Biochemist: The starting design is an antibody Fv against an NlpC/P60 domain-containing protein.

Target: MTDNTGAAVARAAEALVGVPFRLHGRDPRIGLDCIGLVAAALRGAGRKVDPPAGYGLRNRDPADPDAIARRCALLPARGPVRGGDILMVRPGPAQMHLLVCAGPDRFIHAHAGLRRVVAMPGPMPWPILRQWRPAEKD

Starting design: VH: EVQLVQSGAEVKKPGSSVKVSCKASGGIFRRFKISWVRQAPGQGLEWMGAITVVDGTTNYAQKFQGRVTITADESTSTAYMELSSLRSEDTAVYYCARIELDMQQFQYWGQGTLVTVSS VL: NFMLTQPHSVSESPGKTVTISCTRSSGSIDNGYVQWYQQRPGSAPTTVIYEDNKRPSGVPDRFSGSIDSSSNSASLTISGLKTEDEADYYCQSYDFGNVAYIFGGGTKLTVL

Here is the predicted structure of the unmutated complex.
């Protein structure tokens, strides 16, 4: 089956590789941050997604990521990562980051240092704080 | 400058096939879906299928499954739609349309290609 | 797949307001964005509303889109109607579960 929801999300994220990084960026034609990347991938898979304006990942007082994920029809997932999974990871002590799995060993994320969306090979080098999977059909 | 330019009109006999081209310019071709929509005379818009260019994945409307083949060539930024086993009711204008991967809309349309199927 | 049902035709006088409905047969209208296209005879469709209520650049603000969750429908509203608004109008939504683009049957708008 070439058209399940996870495969569609992975495919949409893969197409965004090379898009410029832009803090608070939500438009792939201009630039994306990590939240913008996830939103664009979900929209590319046909989802109706309105990420909050100005929402960011703060270290000391993070927003409720599980509530936001639920509004985007992202379900908690366990076990091996697969294409279409959304991960929240901790790349550094003061940092939280979102990325899209293109496959079990391929991760798409908006890289501030490289100033663009990049693909990163596995294994995942950072602690995984959350793993979500797009719900199939309502 | 975004443009979708389609191949010219065709007259076909029943039982044959037609292949319509759609050359896209503007933007990064691999980031699009190219969709095909037809419109029989006096009728509404009918979605046939689409290709996601980045990996070549196709999705077809059930009505056309088995008769339609959609392909894309990144080197020429061109998509193709082939419809086989033509019947007279396949007489229609065939449009290609471009969908950005983060959108659900047919933002840009080709000019249309009239395919007439007659004996 | 779901269906999108539109009236076959509507008519109204110049300067007045017309509303074209688009009702979704199953599942919620809120599950996917609704687009509206205008098509004049002999021409390809063009977008007048996308993502429920947004206008592309160049589309006059007298075109508006709305969603009514209680009736499971979308509406295109054209105020200050002009003779050049005479066209066919199609709503469209996306079925993400079946990976399909669904068009309404179309509405012929006549401006008298």
């Amino acid at each position: 089956m070439t058209d399940n929801t996870g495969a569609a999300v992975a495919r949409a994220a893969e197409a965004l590789v090379g898009v410029p990084f832009r803090l608070h960026g939500r438009d792939p034609r201009i630039g994306l941050d990590c939240i913008g990347l996830v939103a664009a991938a979900l929209r590319g898979a046909g989802r109706k997604v309105d990420p909050p304006a100005g929402y960011g990942l703060r270290n000391r007082d993070p927003a409720d990521p599980d509530a936001i994920a639920r509004r985007c029809a992202l379900l908690p997932a366990r076990g091996p990562v697969r294409g279409g999974d959304i991960l929240m990871v901790r790349p550094g002590p003061a940092q939280m980051h979102l990325l899209v799995c293109a496959g079990p060993d391929r991760f798409i994320h908006a890289h501030a240092g490289l100033r663009r969306v990049v693909a990163m090979p596995g294994p995942m080098p950072w602690p995984i704080l959350r793993q979500w999977r797009p719900a199939e059909k309502d | 400058e975004v443009q979708l330019v389609q191949s010219g009109a065709e007259v076909k006999k029943p039982g044959s096939s037609v292949k319509v081209s759609c050359k896209a310019s503007g933007g990064i071709f691999r980031r699009f879906k190219i969709s095909w929509v037809r419109q029989a005379p006096g009728q509404g818009l009918e979605w046939m299928g689409a290709i996601t260019v980045v990996d070549g994945t196709t999705n077809y409307a059930q009505k056309f499954q088995g008769r339609v083949t959609i392909t894309a060539d990144e080197s020429t930024s061109t998509a193709y739609m082939e419809l086989s086993s033509l019947r007279s009711e396949d007489t229609a204008v065939y449009y290609c349309a471009r969908i950005e991967l983060d959108m659900q809309q047919f933002q840009y349309w080709g000019q249309g290609t009239l395919v007439t199927v007659s004996s | 797949n779901f269906m999108l049902t539109q009236p076959h035709s509507v008519s109204e006088s110049p300067g007045k307001t017309v509303t074209i409905s688009c009702t979704r047969s199953s599942g919620s209208i809120d599950n996917g964005y609704v687009q509206w296209y205008q098509q004049r005879p002999g021409s390809a469709p063009t977008t007048v509303i996308y993502e429920d209520n947004k206008r592309p650049s160049g589309v006059p603000d007298r075109f508006s889109g709305s969603i009514d969750s209680s009736s499971n429908s979308a509406s295109l509203t054209i105020s200050g109607l002009k003779t050049e608004d005479e066209a066919d109008y199609y709503c469209q939504s996306y079925d993400f579960g079946n990976v399909a683009y669904i068009f309404g049957g179309g509405t012929k708008l006549t401006v008298l």

How does it sit, numbering sequentially along each chain?

Structural biologist: All structures and outcomes here are computed predictions, not measurements. Heavy-chain T52, D55 and T57 gather around target R11, while heavy-chain R31, V54 and L101 meet target A15. Heavy-chain Q104 and light-chain Y94 lie against target G46, and light-chain E51 and D52 form salt bridges with target R43 and K48, respectively.

Biochemist: What's T to I at heavy-chain position 52 likely to do to binding?

Structural biologist: Likely diminish it. This CDR-H2 threonine rests against target R11, and a larger side chain without the hydroxyl may suit that polar spot poorly. The mutant has no reliable pose, so its contacts are unknown.

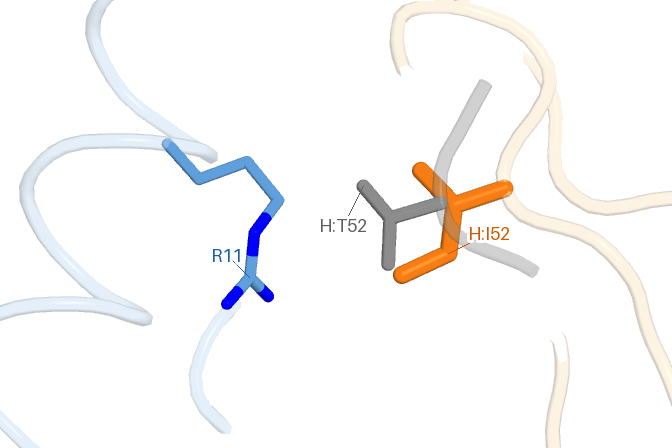
T to I at heavy-chain position 52 beside target R11, with the old side chain gray, the new one orange and target residues blue. Only one of the repeated predictions is pictured each time, with dashes for its possible hydrogen bonds; some don't hold up in repeat predictions, and the text doesn't count them.

Biochemist: Does D to Y at heavy-chain position 55 hurt or help?

Structural biologist: It is predicted to hurt. The CDR-H2 aspartate forms a salt bridge with target R11. Tyrosine cannot be placed with confidence, but its bulky ring may be hard to accommodate there.

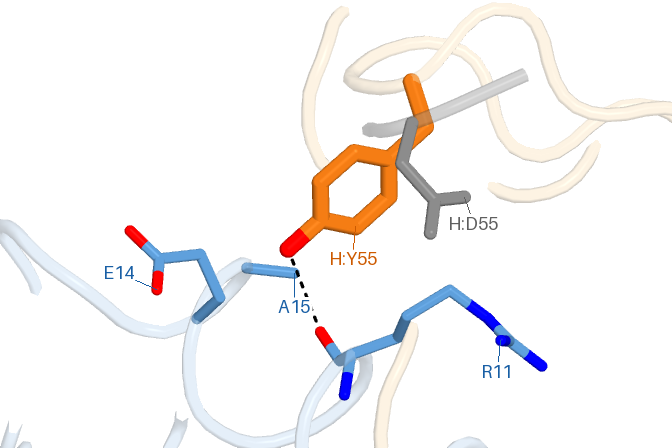
D to Y at heavy-chain position 55, with target R11, E14 and A15.

Biochemist: Could R to K at heavy-chain position 30, with R to N at 31, weaken the interaction?

Structural biologist: Yes, it likely does. In CDR-H1, R30 only grazes target E14 and A15, whereas R31 hydrogen-bonds to the backbone of target A15 and V17. Asparagine may be too short to do that, although the pose is uncertain and neither replacement is isolated.

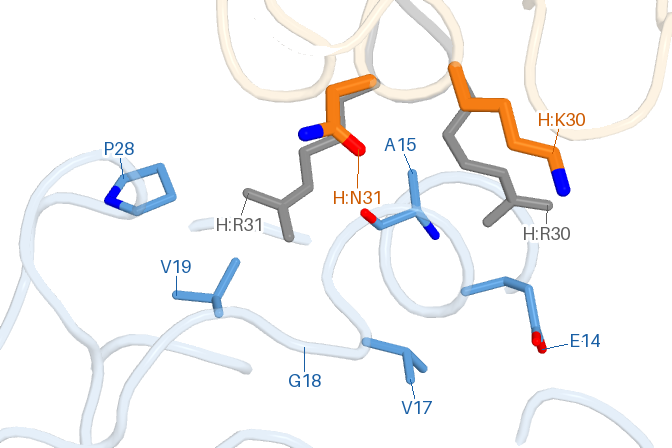
R to K at heavy-chain position 30 and R to N at 31, overlaid on the earlier pose near target E14, A15 and V17.

Biochemist: What follows from Q to Y at heavy-chain position 104 with Y to T at light-chain position 94?

Structural biologist: Decline, as modelled. Both original CDR3 residues press against target G46, and the glutamine hydrogen-bonds to the backbone of target G46 and R47. No dependable pose emerges; exchanging an amide for a ring and a ring for a small side chain may spoil that fit.

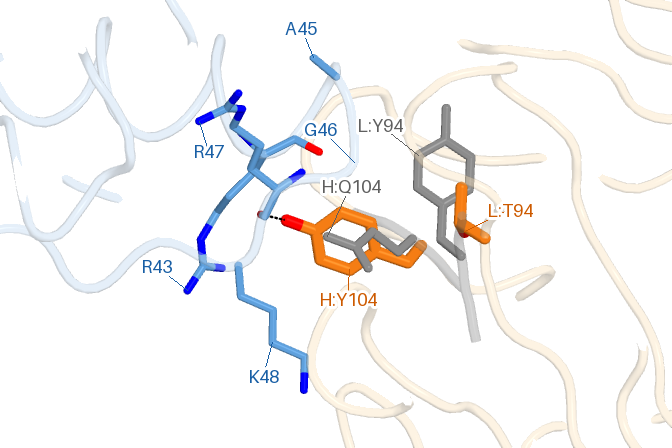
Q to Y at heavy-chain position 104 and Y to T at light-chain position 94, around target G46 and R47.

Biochemist: What should L to I at heavy-chain position 101, with D to I at 102, do to binding?

Structural biologist: Likely reduce it. In CDR-H3, L101 touches target A15, and D102 sits against target P28 and A40. Adjacent beta-branched residues might distort the loop, but the mutant's placement is too uncertain to tell.

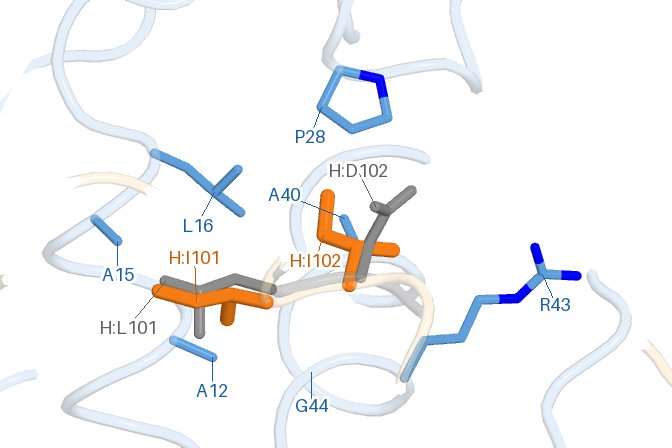
L to I at heavy-chain position 101 and D to I at 102, overlaid on the earlier pose near target A15, P28 and A40.

Biochemist: Does T to I at heavy-chain position 52 help or hurt alongside Y to V at light-chain position 33?

Structural biologist: The pair is expected to hurt, so the starting design remains the current lead. The CDR-L1 tyrosine lies along target K48 and hydrogen-bonds to the backbone of target V49. Valine lacks its reach and hydroxyl, but the pose is unresolved, and the isoleucine is already unfavorable alone.

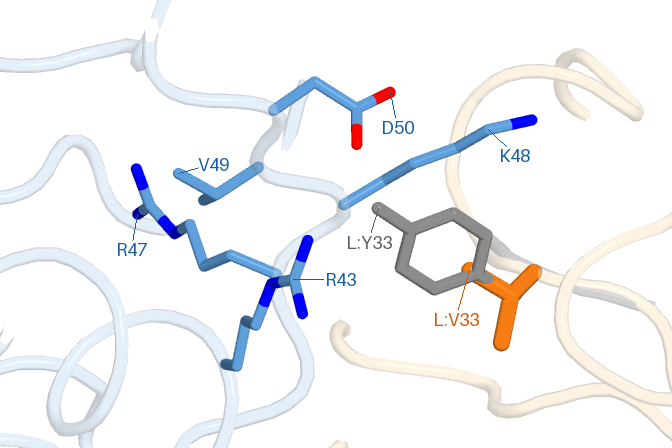
Y to V at light-chain position 33, overlaid on the earlier pose near target K48 and V49.

Biochemist: Could D to G at heavy-chain position 102, with F to A at light-chain position 96, weaken binding?

Structural biologist: Unlikely; it should strengthen it, and this mutant becomes the current lead. Glycine gives up the aspartate's packing and just skims target A40, R43 and G44. In CDR-L3, phenylalanine's contact with target K137 gives way to alanine's with target G46. Elsewhere, heavy-chain M103 meets target P28 and light-chain D30 pairs with target K48, while light-chain N31 loses its hydrogen bond to target D138. Less bulk may let the loops settle differently.

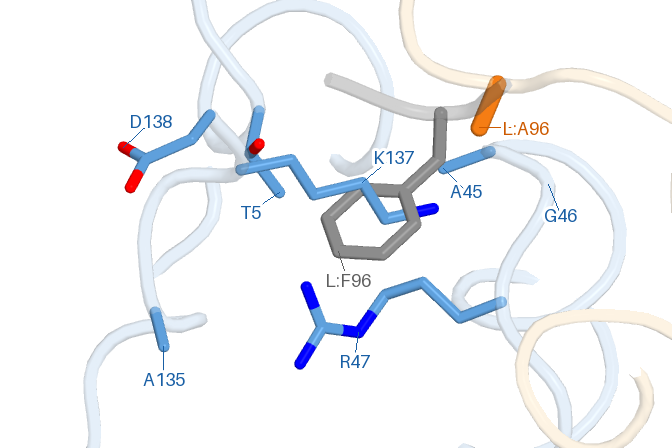
F to A at light-chain position 96, with target G46, K137 and D138.

Biochemist: What is the consequence of D to V at heavy-chain position 55?

Structural biologist: None, or nearly none, is predicted, so the current lead stays. Valine loses the salt bridge and only brushes target R11 and E14. That suggests the charge is dispensable, and that tyrosine's difficulty is more its size.

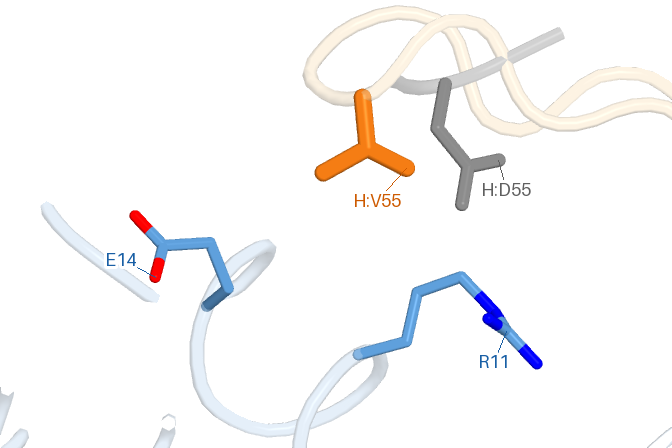
D to V at heavy-chain position 55, with target R11 and E14.

Biochemist: What's D to E at heavy-chain position 55, with G to R at light-chain position 97, likely to do?

Structural biologist: Likely enhance binding, and both join the current lead. Glutamate still leans on target R11, but without the salt bridge. The CDR-L3 glycine scarcely reaches target T2, and the arginine makes no consistent contact in this mutant. These contacts don't explain the gain.

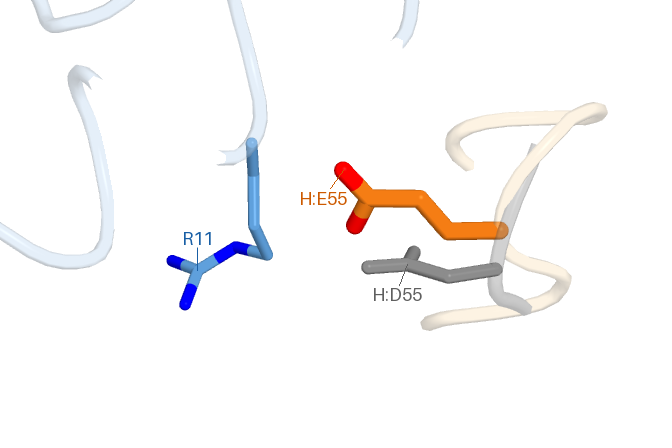
D to E at heavy-chain position 55, beside target R11.

Biochemist: Does R to Y at heavy-chain position 31, with Y to D at light-chain position 33, hurt or help?

Structural biologist: It hurts badly in the prediction. In the current lead, the arginine hydrogen-bonds to the target's G18 backbone and rests on its V19. The tyrosine lies against target R43 and K48 and bonds to the target's V49 backbone. The mutant finds no convincing pose, perhaps because both backbone anchors are disturbed.

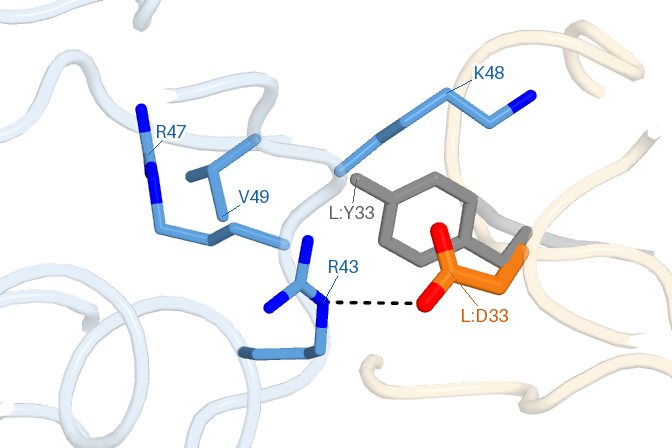
Y to D at light-chain position 33, with target R43, K48 and V49.

Biochemist: Could G to D at heavy-chain position 102 weaken the interaction?

Structural biologist: Unlikely; it should strengthen it, and the restored aspartate enters the current lead. Where glycine makes only glancing contact, aspartate fits against target P28 and A40 and engages target R43 through a salt bridge and a backbone hydrogen bond. Heavy-chain L101 gains target L16, and heavy-chain Q104 trades a backbone bond at target R47 for one at G44. Those gains appear to outweigh light-chain D30 losing target K48 and light-chain Y33 losing target R43. This also hints that the earlier paired gain comes from light-chain A96.

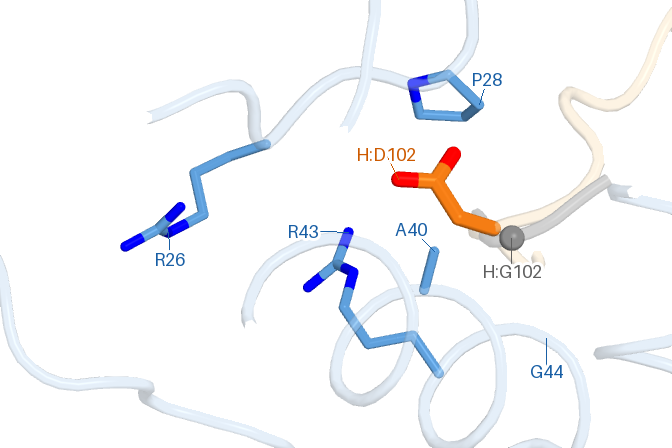
G to D at heavy-chain position 102, with target P28, A40 and R43.

Biochemist: Briefly, what follows from E to D at heavy-chain position 100 with Q to S at 104?

Structural biologist: A steep predicted decline. The CDR-H3 glutamate lies against target R29, while the glutamine now bonds to the backbone of target R43 and G44 and covers target G46. Both replacements are shorter and may lack the reach, though there is no trustworthy pose to check.

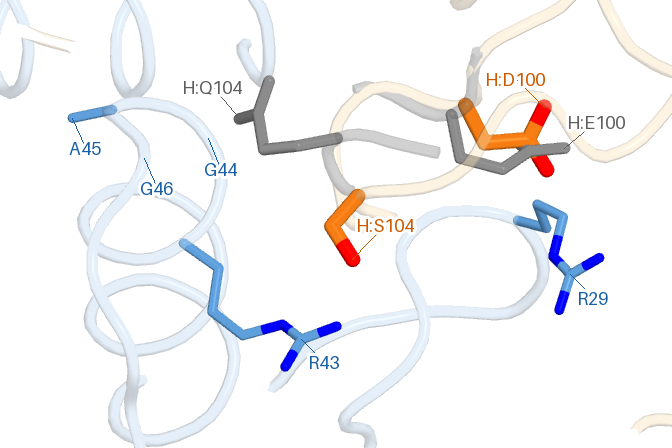
E to D at heavy-chain position 100 and Q to S at 104, overlaid on the earlier pose near target R29, R43, G44 and G46.

Biochemist: What's R to N at heavy-chain position 31, with E to D at 100, likely to do to binding?

Structural biologist: Likely diminish it greatly. Aspartate stays against target R29 and even adds a salt bridge, but asparagine loses the bond to target G18 and hardly reaches target V19. Losing the arginine is the plausible cause, although the pair doesn't isolate it.

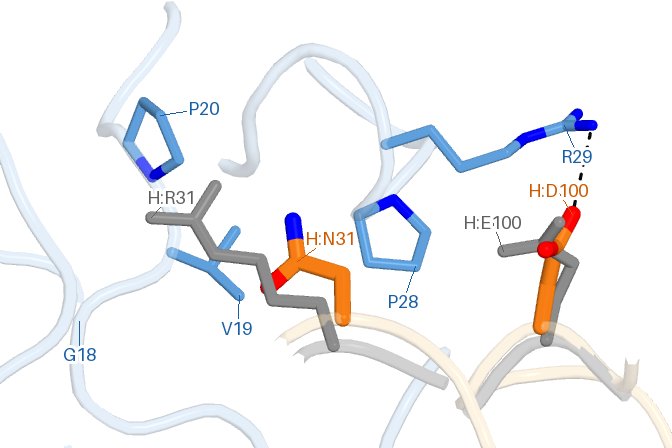
R to N at heavy-chain position 31 and E to D at 100, with target G18, V19 and R29.

Biochemist: Does R to W at heavy-chain position 31, with D to G at 102, help or hurt?

Structural biologist: It is expected to hurt severely. The new contacts can't be assigned, but a rigid indole probably cannot copy arginine's bond to target G18. Glycine also removes the charge that pairs with target R43.

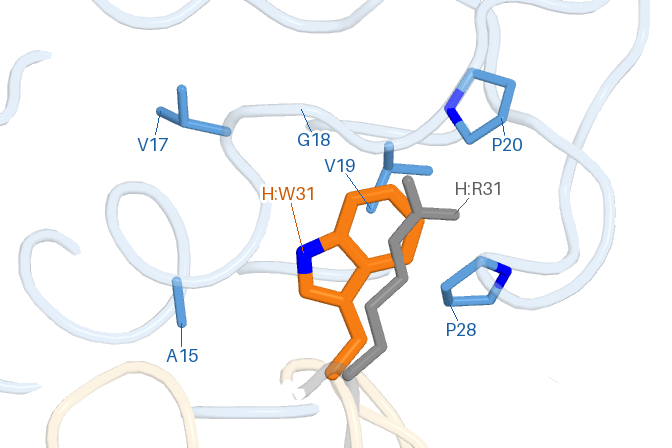
R to W at heavy-chain position 31, with target G18 and V19.

Biochemist: Could E to N at heavy-chain position 100, with D to E at 102, weaken binding?

Structural biologist: Yes, likely by a lot, so the current lead stands. Asparagine removes an acid beside target R29, and glutamate may be too long for the space by target P28, A40 and R43. With the pose unsettled, either could be responsible.

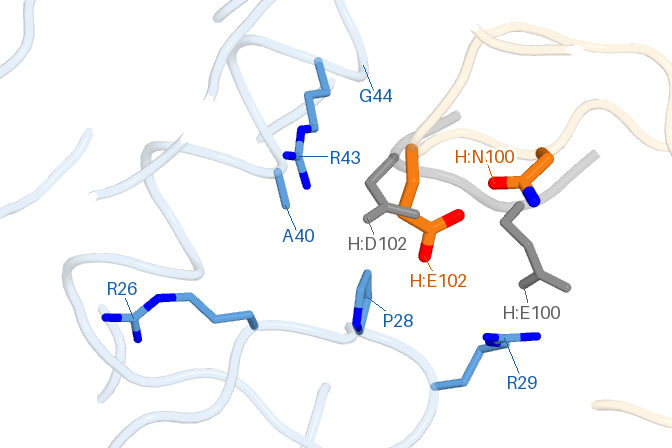
E to N at heavy-chain position 100 and D to E at 102, with target P28, R29, A40 and R43.

Biochemist: Which design ranks best overall?

Structural biologist: The one with D to E at heavy-chain position 55, F to A at light-chain position 96 and G to R at light-chain position 97, retaining heavy-chain D102. Its predicted binding is far better than the starting design's, with moderate confidence in the interface. Here light-chain R97 does reach the target, hydrogen-bonding to its backbone at D3, K137 and D138.

The sequence is: VH: EVQLVQSGAEVKKPGSSVKVSCKASGGIFRRFKISWVRQAPGQGLEWMGAITVVEGTTNYAQKFQGRVTITADESTSTAYMELSSLRSEDTAVYYCARIELDMQQFQYWGQGTLVTVSS VL: NFMLTQPHSVSESPGKTVTISCTRSSGSIDNGYVQWYQQRPGSAPTTVIYEDNKRPSGVPDRFSGSIDSSSNSASLTISGLKTEDEADYYCQSYDARNVAYIFGGGTKLTVL

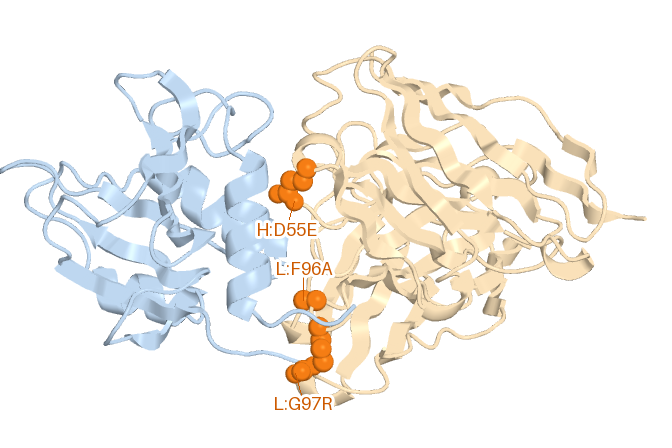
The whole final complex, with the target pale blue, the binder pale orange and side chains that differ from the start as orange spheres.

Biochemist: So what does this target want from a binder?

Structural biologist: The predictions favor long hydrogen-bonding side chains that reach its loop backbones: heavy-chain R31 and Q104, light-chain Y33 and possibly light-chain R97. They favor acids beside target R29, R43 and K48, supplied by heavy-chain E100 and D102 and light-chain E51 and D52, with the clearest evidence for D102. Heavy-chain V54 and L101 provide nonpolar contact at target A15, while light-chain Y94 and the small A96 suit the region around target G46.

Heavy-chain position 55 appears not to need its salt bridge. The predictions argue against tyrosine there, isoleucine at heavy-chain position 52 and glycine at heavy-chain position 102. They also discourage shortening the backbone anchors or swapping heavy-chain R31 or Q104 for aromatic rings, although that evidence comes entirely from paired replacements.